User: The target is a Retrotransposon Copia-like N-terminal domain-containing protein from Daphnia, possibly just one domain: MNSAHKDVSHIAKYDGANFSLWKLGLFVLLEQNDLIDVTTGVFTLPEQAGEEIDEDIEDGIEDWRRKDVRARGFILSTTELSQQRLLISCTTAHQMWRTLSAQHLEHAADNRLDVQARFYSY

The starting nanobody is: QVQLVEYGGGSVQAGGYLRLSCVASGSISGILLTGWYRQAPGKERELVASITSLGSTRYADSVKGRFTISRDNAKNTVYLQMNSLKPEDTAVYYCAAFSVLGEVDLYWGQGTQVTVSS

Backbone model:
């Protein structure tokens, strides 16, 4: 085991109810590993265009792929199996992040409506 | 809450230069990445440059070697030095910040116009 696995094992795993705490721990890991840009979608997969291979674009594609794989690894290793089910169709770290953050927003809205419904059901 | 205000836009001739500033205020301790985006009329907003809290930078291919992003932590300010400006750089430039704190992850400034005449 390396120290990266050790550090991840101490991060609270996302269980669907602890988004804010999980987000804080995840983004510390991502920052330490220079993965903020790929995870937030600021760094997108470069595209080759034209008839010949541009070596600078190929270097960017390789860099993106290495960072994306690592970021997906951190997201998956810090989420419980029940939340990993939401990520089955995701192909990038950014898509995984957006999927979980969008799910959290939906659950927060539902909780607000449920509290209002109970209050007014008298 | 994070507020971002852009300064430094204006009109210049091709080959000229401008320096944009993005001043952050409010709950700024959670900002992990600040970026400059631009949007020309009829086009989608695109990344120009970004800088992480640890100083890692990224640039769009169209601006590499001409633009430089930097940060002054004492002033909570991120700069975009734009050299060798071209008419194709004409756009509204927006500052954006990603924050790990609070309910909203992404914050935008109001934008500043940059116009490069041929």
């Amino acid at each position: 085991m390396n120290s990266a696995h050790k550090d991840v094992s101490h991060i609270a795993k996302y269980d669907g109810a602890n988004f804010s705490l999980w987000k804080l721990g995840l983004f510390v890991l991502l920052e330490q590993n220079d993965l903020i840009d790929v995870t937030t979608g600021v760094f997108t997969l470069p595209e080759q265009a034209g008839e010949e291979i541009d070596e600078d674009i190929e270097d960017g594609i390789e860099d993106w792929r290495r960072k994306d794989v690592r970021a997906r690894g951190f997201i998956l290793s810090t989420t419980e199996l029940s939340q990993q089910r939401l990520l089955i169709s995701c192909t990038t770290a950014h898509q995984m992040w957006r999927t979980l953050s969008a799910q959290h927003l939906e659950h927060a809205a539902d909780n607000r409506l449920d509290v209002q419904a109970r209050f007014y059901s008298y | 809450q994070v507020q971002l205000v852009e300064y430094g836009g204006g009109s210049v001739q091709a080959g000229g230069y401008l320096r944009l500033s993005c001043v952050a205020s409010g709950s700024i301790s959670g900002i992990l990445l600040t970026g400059w985006y631009r949007q020309a009329p009829g086009k989608e907003r695109e990344l120009v440059a970004s800088i992480t809290s640890l100083g890692s930078t990224r640039y769009a291919d169209s601006v590499k070697g001409r633009f430089t992003i930097s940060r002054d932590n004492a002033k909570n300010t991120v700069y975009l030095q734009m050299n060798s400006l071209k008419p194709e750089d004409t756009a509204v430039y927006y500052c954006a910040a990603f924050s790990v704190l609070g309910e909203v992850d992404l914050y935008w400034g109001q934008g500043t116009q940059v116009t490069v005449s041929s």

Where do they meet?

Reply: On a mostly helical surface. Binder Leu32, Leu33, Phe98 and Val100 cover a hydrophobic patch that includes target Phe27, Ile36, Val42 and Trp97. Polar binder residues meet target Lys23, Glu31, Asp34, Asp37 and Asp63. Numbering is sequential along each chain. All structures and outcomes here are computed, not measured.

User: What comes of changing binder valine 100 to tyrosine and aspartate 105 to leucine?

Reply: This candidate ranks worse than the start, which remains the incumbent. In CDR3, Val100 lies against target Lys23, Leu24 and Phe27, while Asp105 forms a salt bridge with Lys23. The candidate has no reliable placement, so crowding and lost charge pairing are only possible causes.

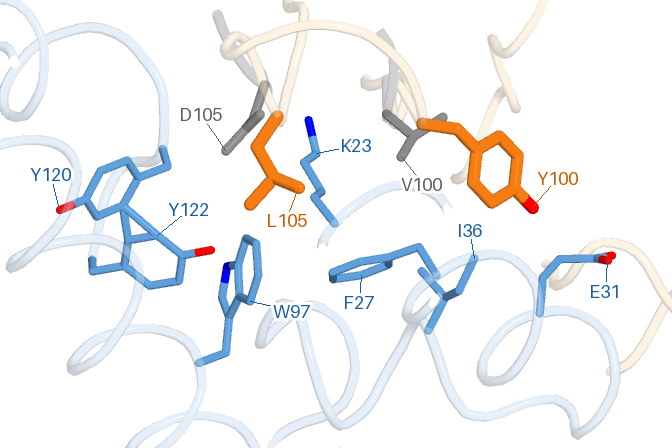
Valine 100 to tyrosine and aspartate 105 to leucine, old side chains gray and new orange, with target residues including Lys23 and Phe27 in blue. Here and below, any dashes link polar atoms that lie close in one sampled model; only those that persist from model to model count as bonds in the text.

User: And leucine 32 to phenylalanine?

Reply: Predicted binding is stronger, making this the incumbent. The CDR1 ring keeps leucine's contacts with target Phe27 and Ile36 and adds Val28 and Glu31. Wider coverage may outweigh losses elsewhere, including binder Asp105's salt bridge.

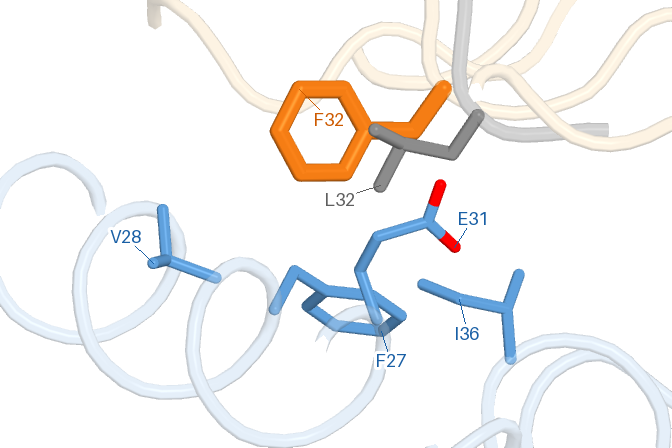
Leucine 32 to phenylalanine, with target Phe27, Val28, Glu31 and Ile36.

User: Leucine 33 to isoleucine?

Reply: It ranks worse. This CDR1 position retains target Ile36 and Val42 and adds Asp37, but CDR3 loses backbone hydrogen bonds to target Lys23 and contact with Leu24. The cost may lie in that other loop.

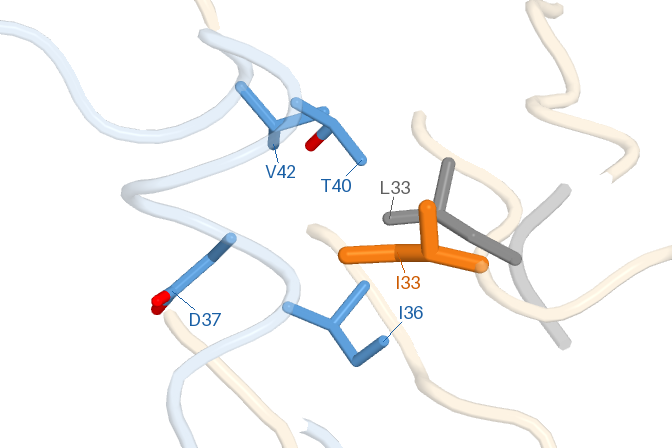
Leucine 33 to isoleucine, with target Ile36, Asp37 and Val42.

User: How about leucine 54 to glycine with aspartate 105 to valine?

Reply: The pair ranks far worse, with no dependable bound arrangement. In the incumbent, CDR2's Leu54 rests on target Glu31 and Asp105 on target Lys23. Glycine removes a packing side chain and valine a complementary charge, and either could matter.

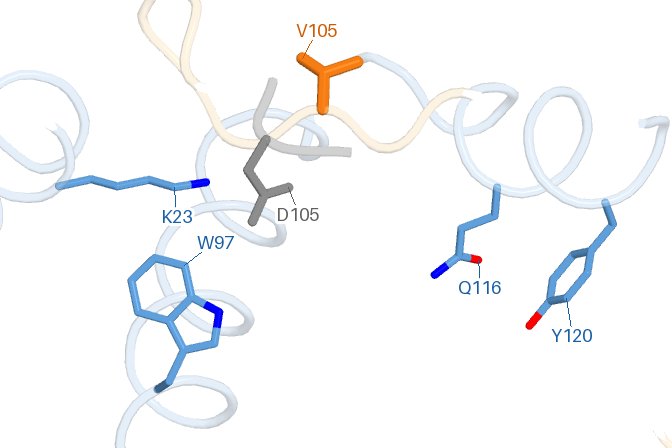
Aspartate 105 to valine, with target Lys23 and Trp97.

User: Leucine 54 to phenylalanine and glycine 102 to glutamate?

Reply: Predicted binding is far weaker. The original residues make backbone hydrogen bonds to target Glu31 and Lys23, respectively. Larger side chains might distort those loops, but the new geometry is uncertain.

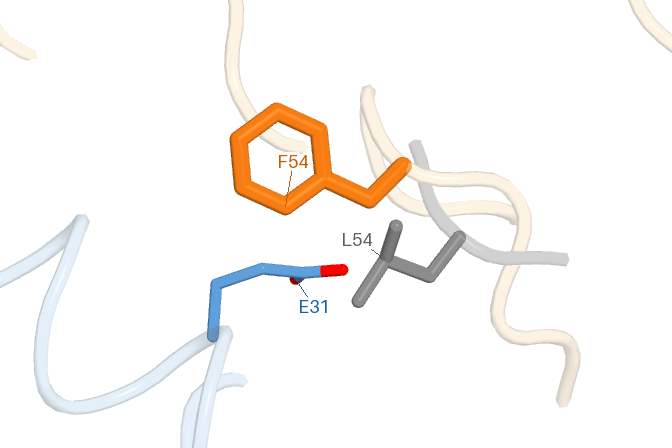
Leucine 54 to phenylalanine, with target Glu31.

User: What about leucine 33 to phenylalanine and leucine 106 to phenylalanine?

Reply: That ranks far worse and cannot be placed reliably. Binder Leu33 fits against target Ile36 and Val42, whereas Leu106 in CDR3 has no lasting partner. A ring may be too bulky at 33, though the effects are not separated.

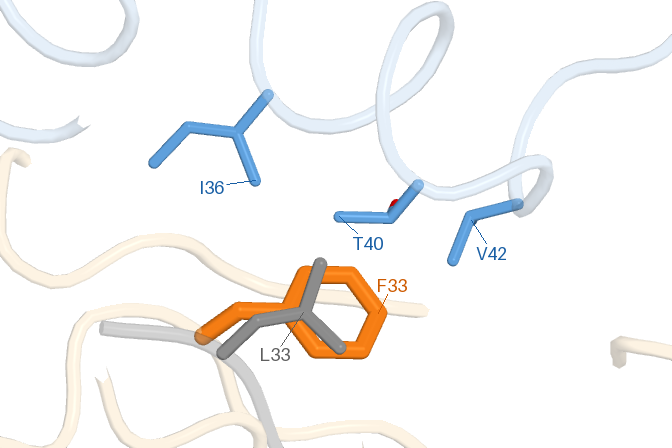
Leucine 33 to phenylalanine, with target Ile36, Thr40 and Val42.

User: Valine 100 to glutamine, plus valine 104 to glutamate?

Reply: The result is far weaker predicted binding. Binder Val100 sits on target Phe27, and Val104 grazes target Lys23. Polar glutamine may suit the aromatic surface poorly, but there is no trustworthy complex to check.

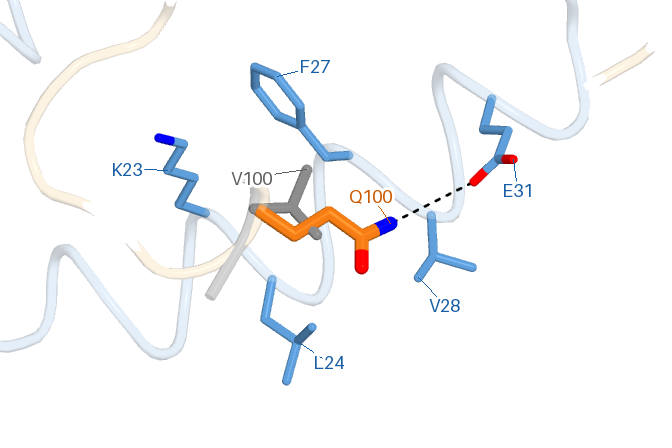
Valine 100 to glutamine, with target Lys23, Leu24 and Phe27.

User: Phenylalanine 32 to isoleucine and leucine 106 to methionine?

Reply: This ranks worse. Isoleucine keeps target Phe27, Glu31 and Ile36 but misses Val28, and binder Leu101 leaves target Leu24. Methionine, like leucine, finds no steady partner, so the lost packing appears to go uncompensated.

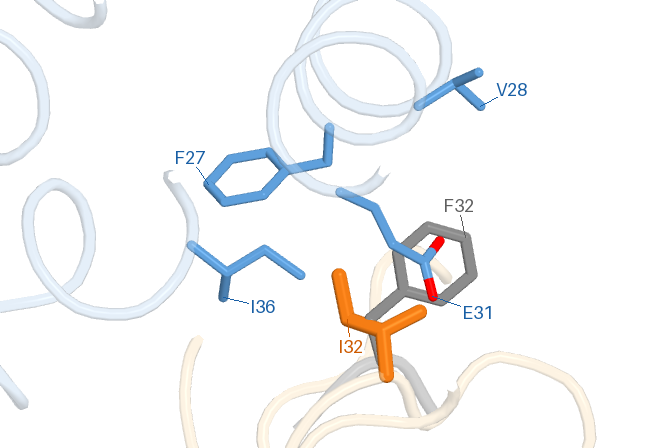
Phenylalanine 32 to isoleucine, with target Phe27, Val28 and Ile36.

User: What happens with phenylalanine 98 to leucine and leucine 106 to phenylalanine?

Reply: Predicted binding is much weaker, and the placement is unresolved. The incumbent's Phe98, in CDR3, spans target Phe27, Thr40 and Trp97. Leucine may underfill that aromatic space, although it is not tested alone.

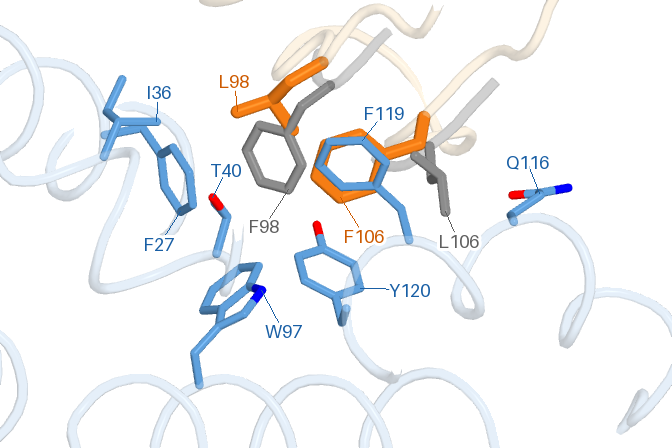
Phenylalanine 98 to leucine and leucine 106 to phenylalanine, with target Phe27, Thr40 and Trp97.

User: Serine 50 to asparagine and serine 99 to asparagine?

Reply: Together they rank far worse. Binder Ser50 in CDR2 brushes target Val42, and Ser99 in CDR3 makes a backbone hydrogen bond to target Lys23. These spots may need small residues, but no clear structure emerges to confirm it.

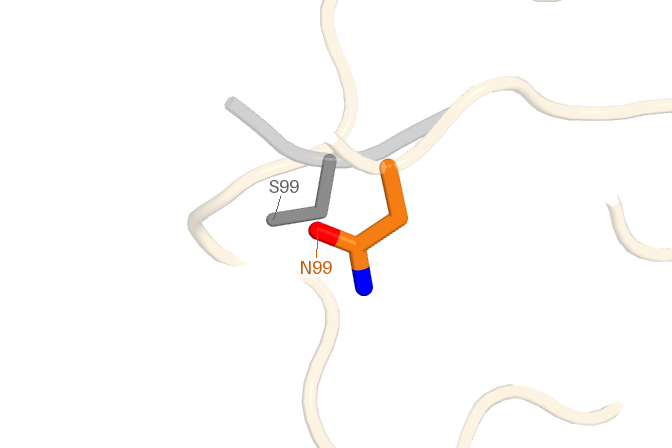
Serine 99 to asparagine, with no target residue near enough to draw.

User: Phenylalanine 32 to histidine and leucine 54 to histidine?

Reply: Predicted binding is far weaker, with no convincing fit. Both original side chains touch target Glu31, and Phe32 also covers target Phe27, Val28 and Ile36. Histidine's more polar ring is plausibly a poor substitute for such packing.

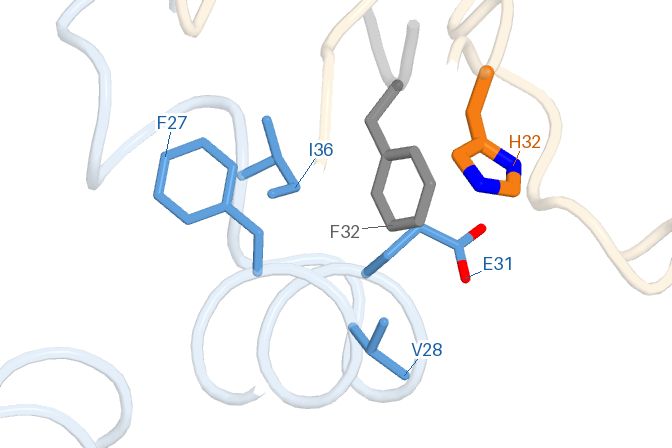
Phenylalanine 32 to histidine, with target Phe27, Val28 and Ile36.

User: Valine 104 to isoleucine and leucine 106 to phenylalanine?

Reply: This candidate ranks better and becomes the incumbent. Ile104 skims target Lys23 as valine does, while Phe106 reaches target Thr40, which leucine does not hold. Binder Asp105 also regains its salt bridge to Lys23. The ring may add useful packing, suggesting that the earlier candidates carrying it suffer from their other replacements.

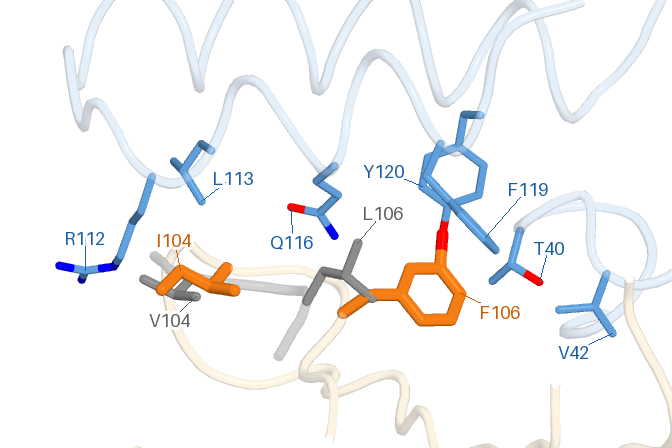
Valine 104 to isoleucine and leucine 106 to phenylalanine, with target Thr40, Val42 and Tyr120.

User: Leucine 33 to isoleucine with phenylalanine 98 to alanine?

Reply: It ranks far worse and has no settled orientation. Leu33 normally meets target Ile36, Asp37 and Val42, and isoleucine preserves its size. Alanine, however, removes the ring contacting target Phe27, Thr40 and Trp97, probably the greater disruption.

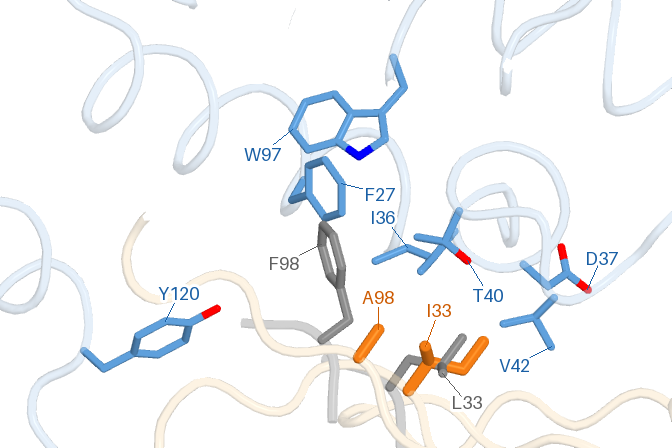
Leucine 33 to isoleucine and phenylalanine 98 to alanine, with target Phe27, Ile36 and Trp97.

User: Serine 53 to arginine and isoleucine 104 to valine?

Reply: Predicted binding is stronger, and both carry forward. In CDR2, serine's hydrogen bond to target Glu31 gives way to arginine's salt bridge. Binder position 104 still only grazes target Lys23, so charge pairing is the likelier explanation, though it is not isolated.

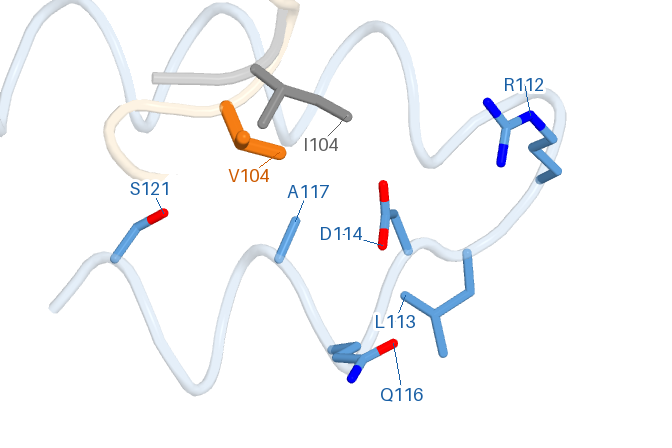
Isoleucine 104 to valine, with target Leu113, Gln116 and Ala117.

User: Phenylalanine 32 to leucine and leucine 33 to isoleucine?

Reply: The combination ranks better and takes over as incumbent. Position 32 keeps target Phe27 and trades Val28 and Glu31 for Ile36, while 33 keeps its partners. Binder Val100 gains packing and a backbone hydrogen bond with target Lys23 as Ser99 loses its bond, and Asp105 gains a salt bridge to target Arg98. Leu32 and Ile33 each lose their earlier single comparisons, so their value seems to depend on context, perhaps through how CDR3 settles.

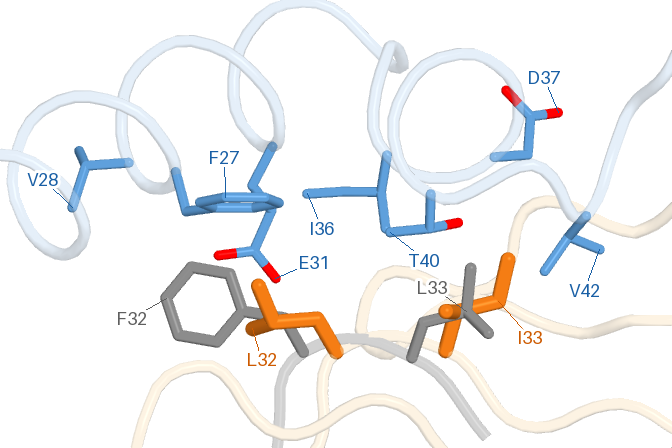
Phenylalanine 32 to leucine and leucine 33 to isoleucine, with target Phe27, Ile36 and Val42.

User: Isoleucine 33 to arginine and arginine 53 to glycine?

Reply: Predicted binding is far weaker, without a credible docking arrangement. Glycine cannot keep the salt bridge to target Glu31, and arginine at 33 may force charge against hydrophobic target Ile36 and Val42, despite nearby Asp37.

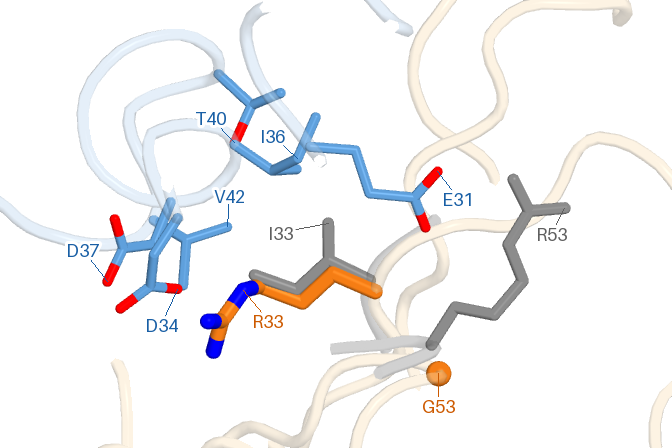
Isoleucine 33 to arginine and arginine 53 to glycine, overlaid on the incumbent's pose, with target Glu31, Ile36 and Val42.

User: Isoleucine 33 to valine and leucine 101 to lysine?

Reply: This ranks worse. The shorter valine holds target Ile36 and Val42 but loses Asp37, and lysine in CDR3 gives up leucine's light touch on target Leu24. Either loss could contribute.

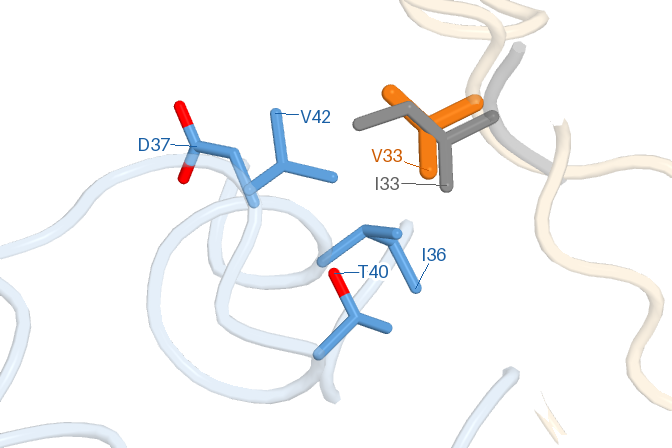
Isoleucine 33 to valine, with target Ile36, Asp37 and Val42.

User: Which design is best overall?

Reply: The incumbent, which ranks far better than the start and has a confidently predicted interface. Its net replacements are leucine 33 to isoleucine, serine 53 to arginine and leucine 106 to phenylalanine.

Its sequence is: QVQLVEYGGGSVQAGGYLRLSCVASGSISGILITGWYRQAPGKERELVASITRLGSTRYADSVKGRFTISRDNAKNTVYLQMNSLKPEDTAVYYCAAFSVLGEVDFYWGQGTQVTVSS

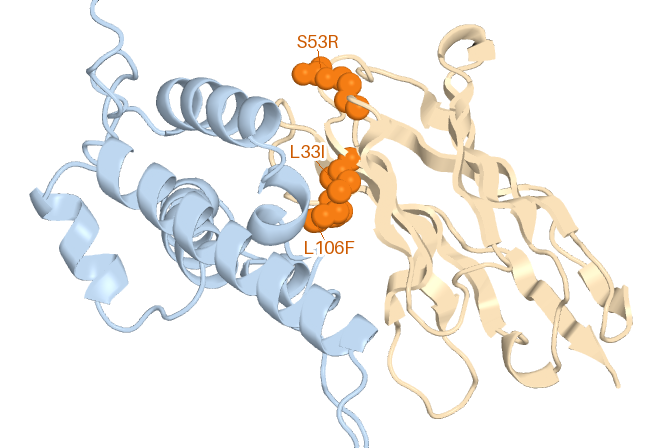
The final complex, target pale blue and binder pale orange, with side chains that differ from the start as orange spheres.

User: What does this target want from a binder?

Reply: The predictions favor a hydrophobic center: leucine or phenylalanine at 32 against target Phe27, and isoleucine or leucine at 33 against target Ile36 and Val42, chosen together. In CDR3, they favor Phe98 against target Phe27 and Trp97, Val100 on Phe27, Phe106 on target Thr40 and Val42, and a backbone able to hydrogen bond with target Lys23.

Around that center, they favor complementary charges: binder Arg53 with target Glu31, and binder Asp105 with target Arg98 or Lys23. Binder Leu54 also rests on Glu31, and Arg58, never varied, pairs with target Asp37 and Asp63.

They disfavor candidates that shrink binder position 98, put a ring or charge at 33, or add polarity at 32 or 100. Those warnings all come from paired replacements, so blame on any one position remains an inference.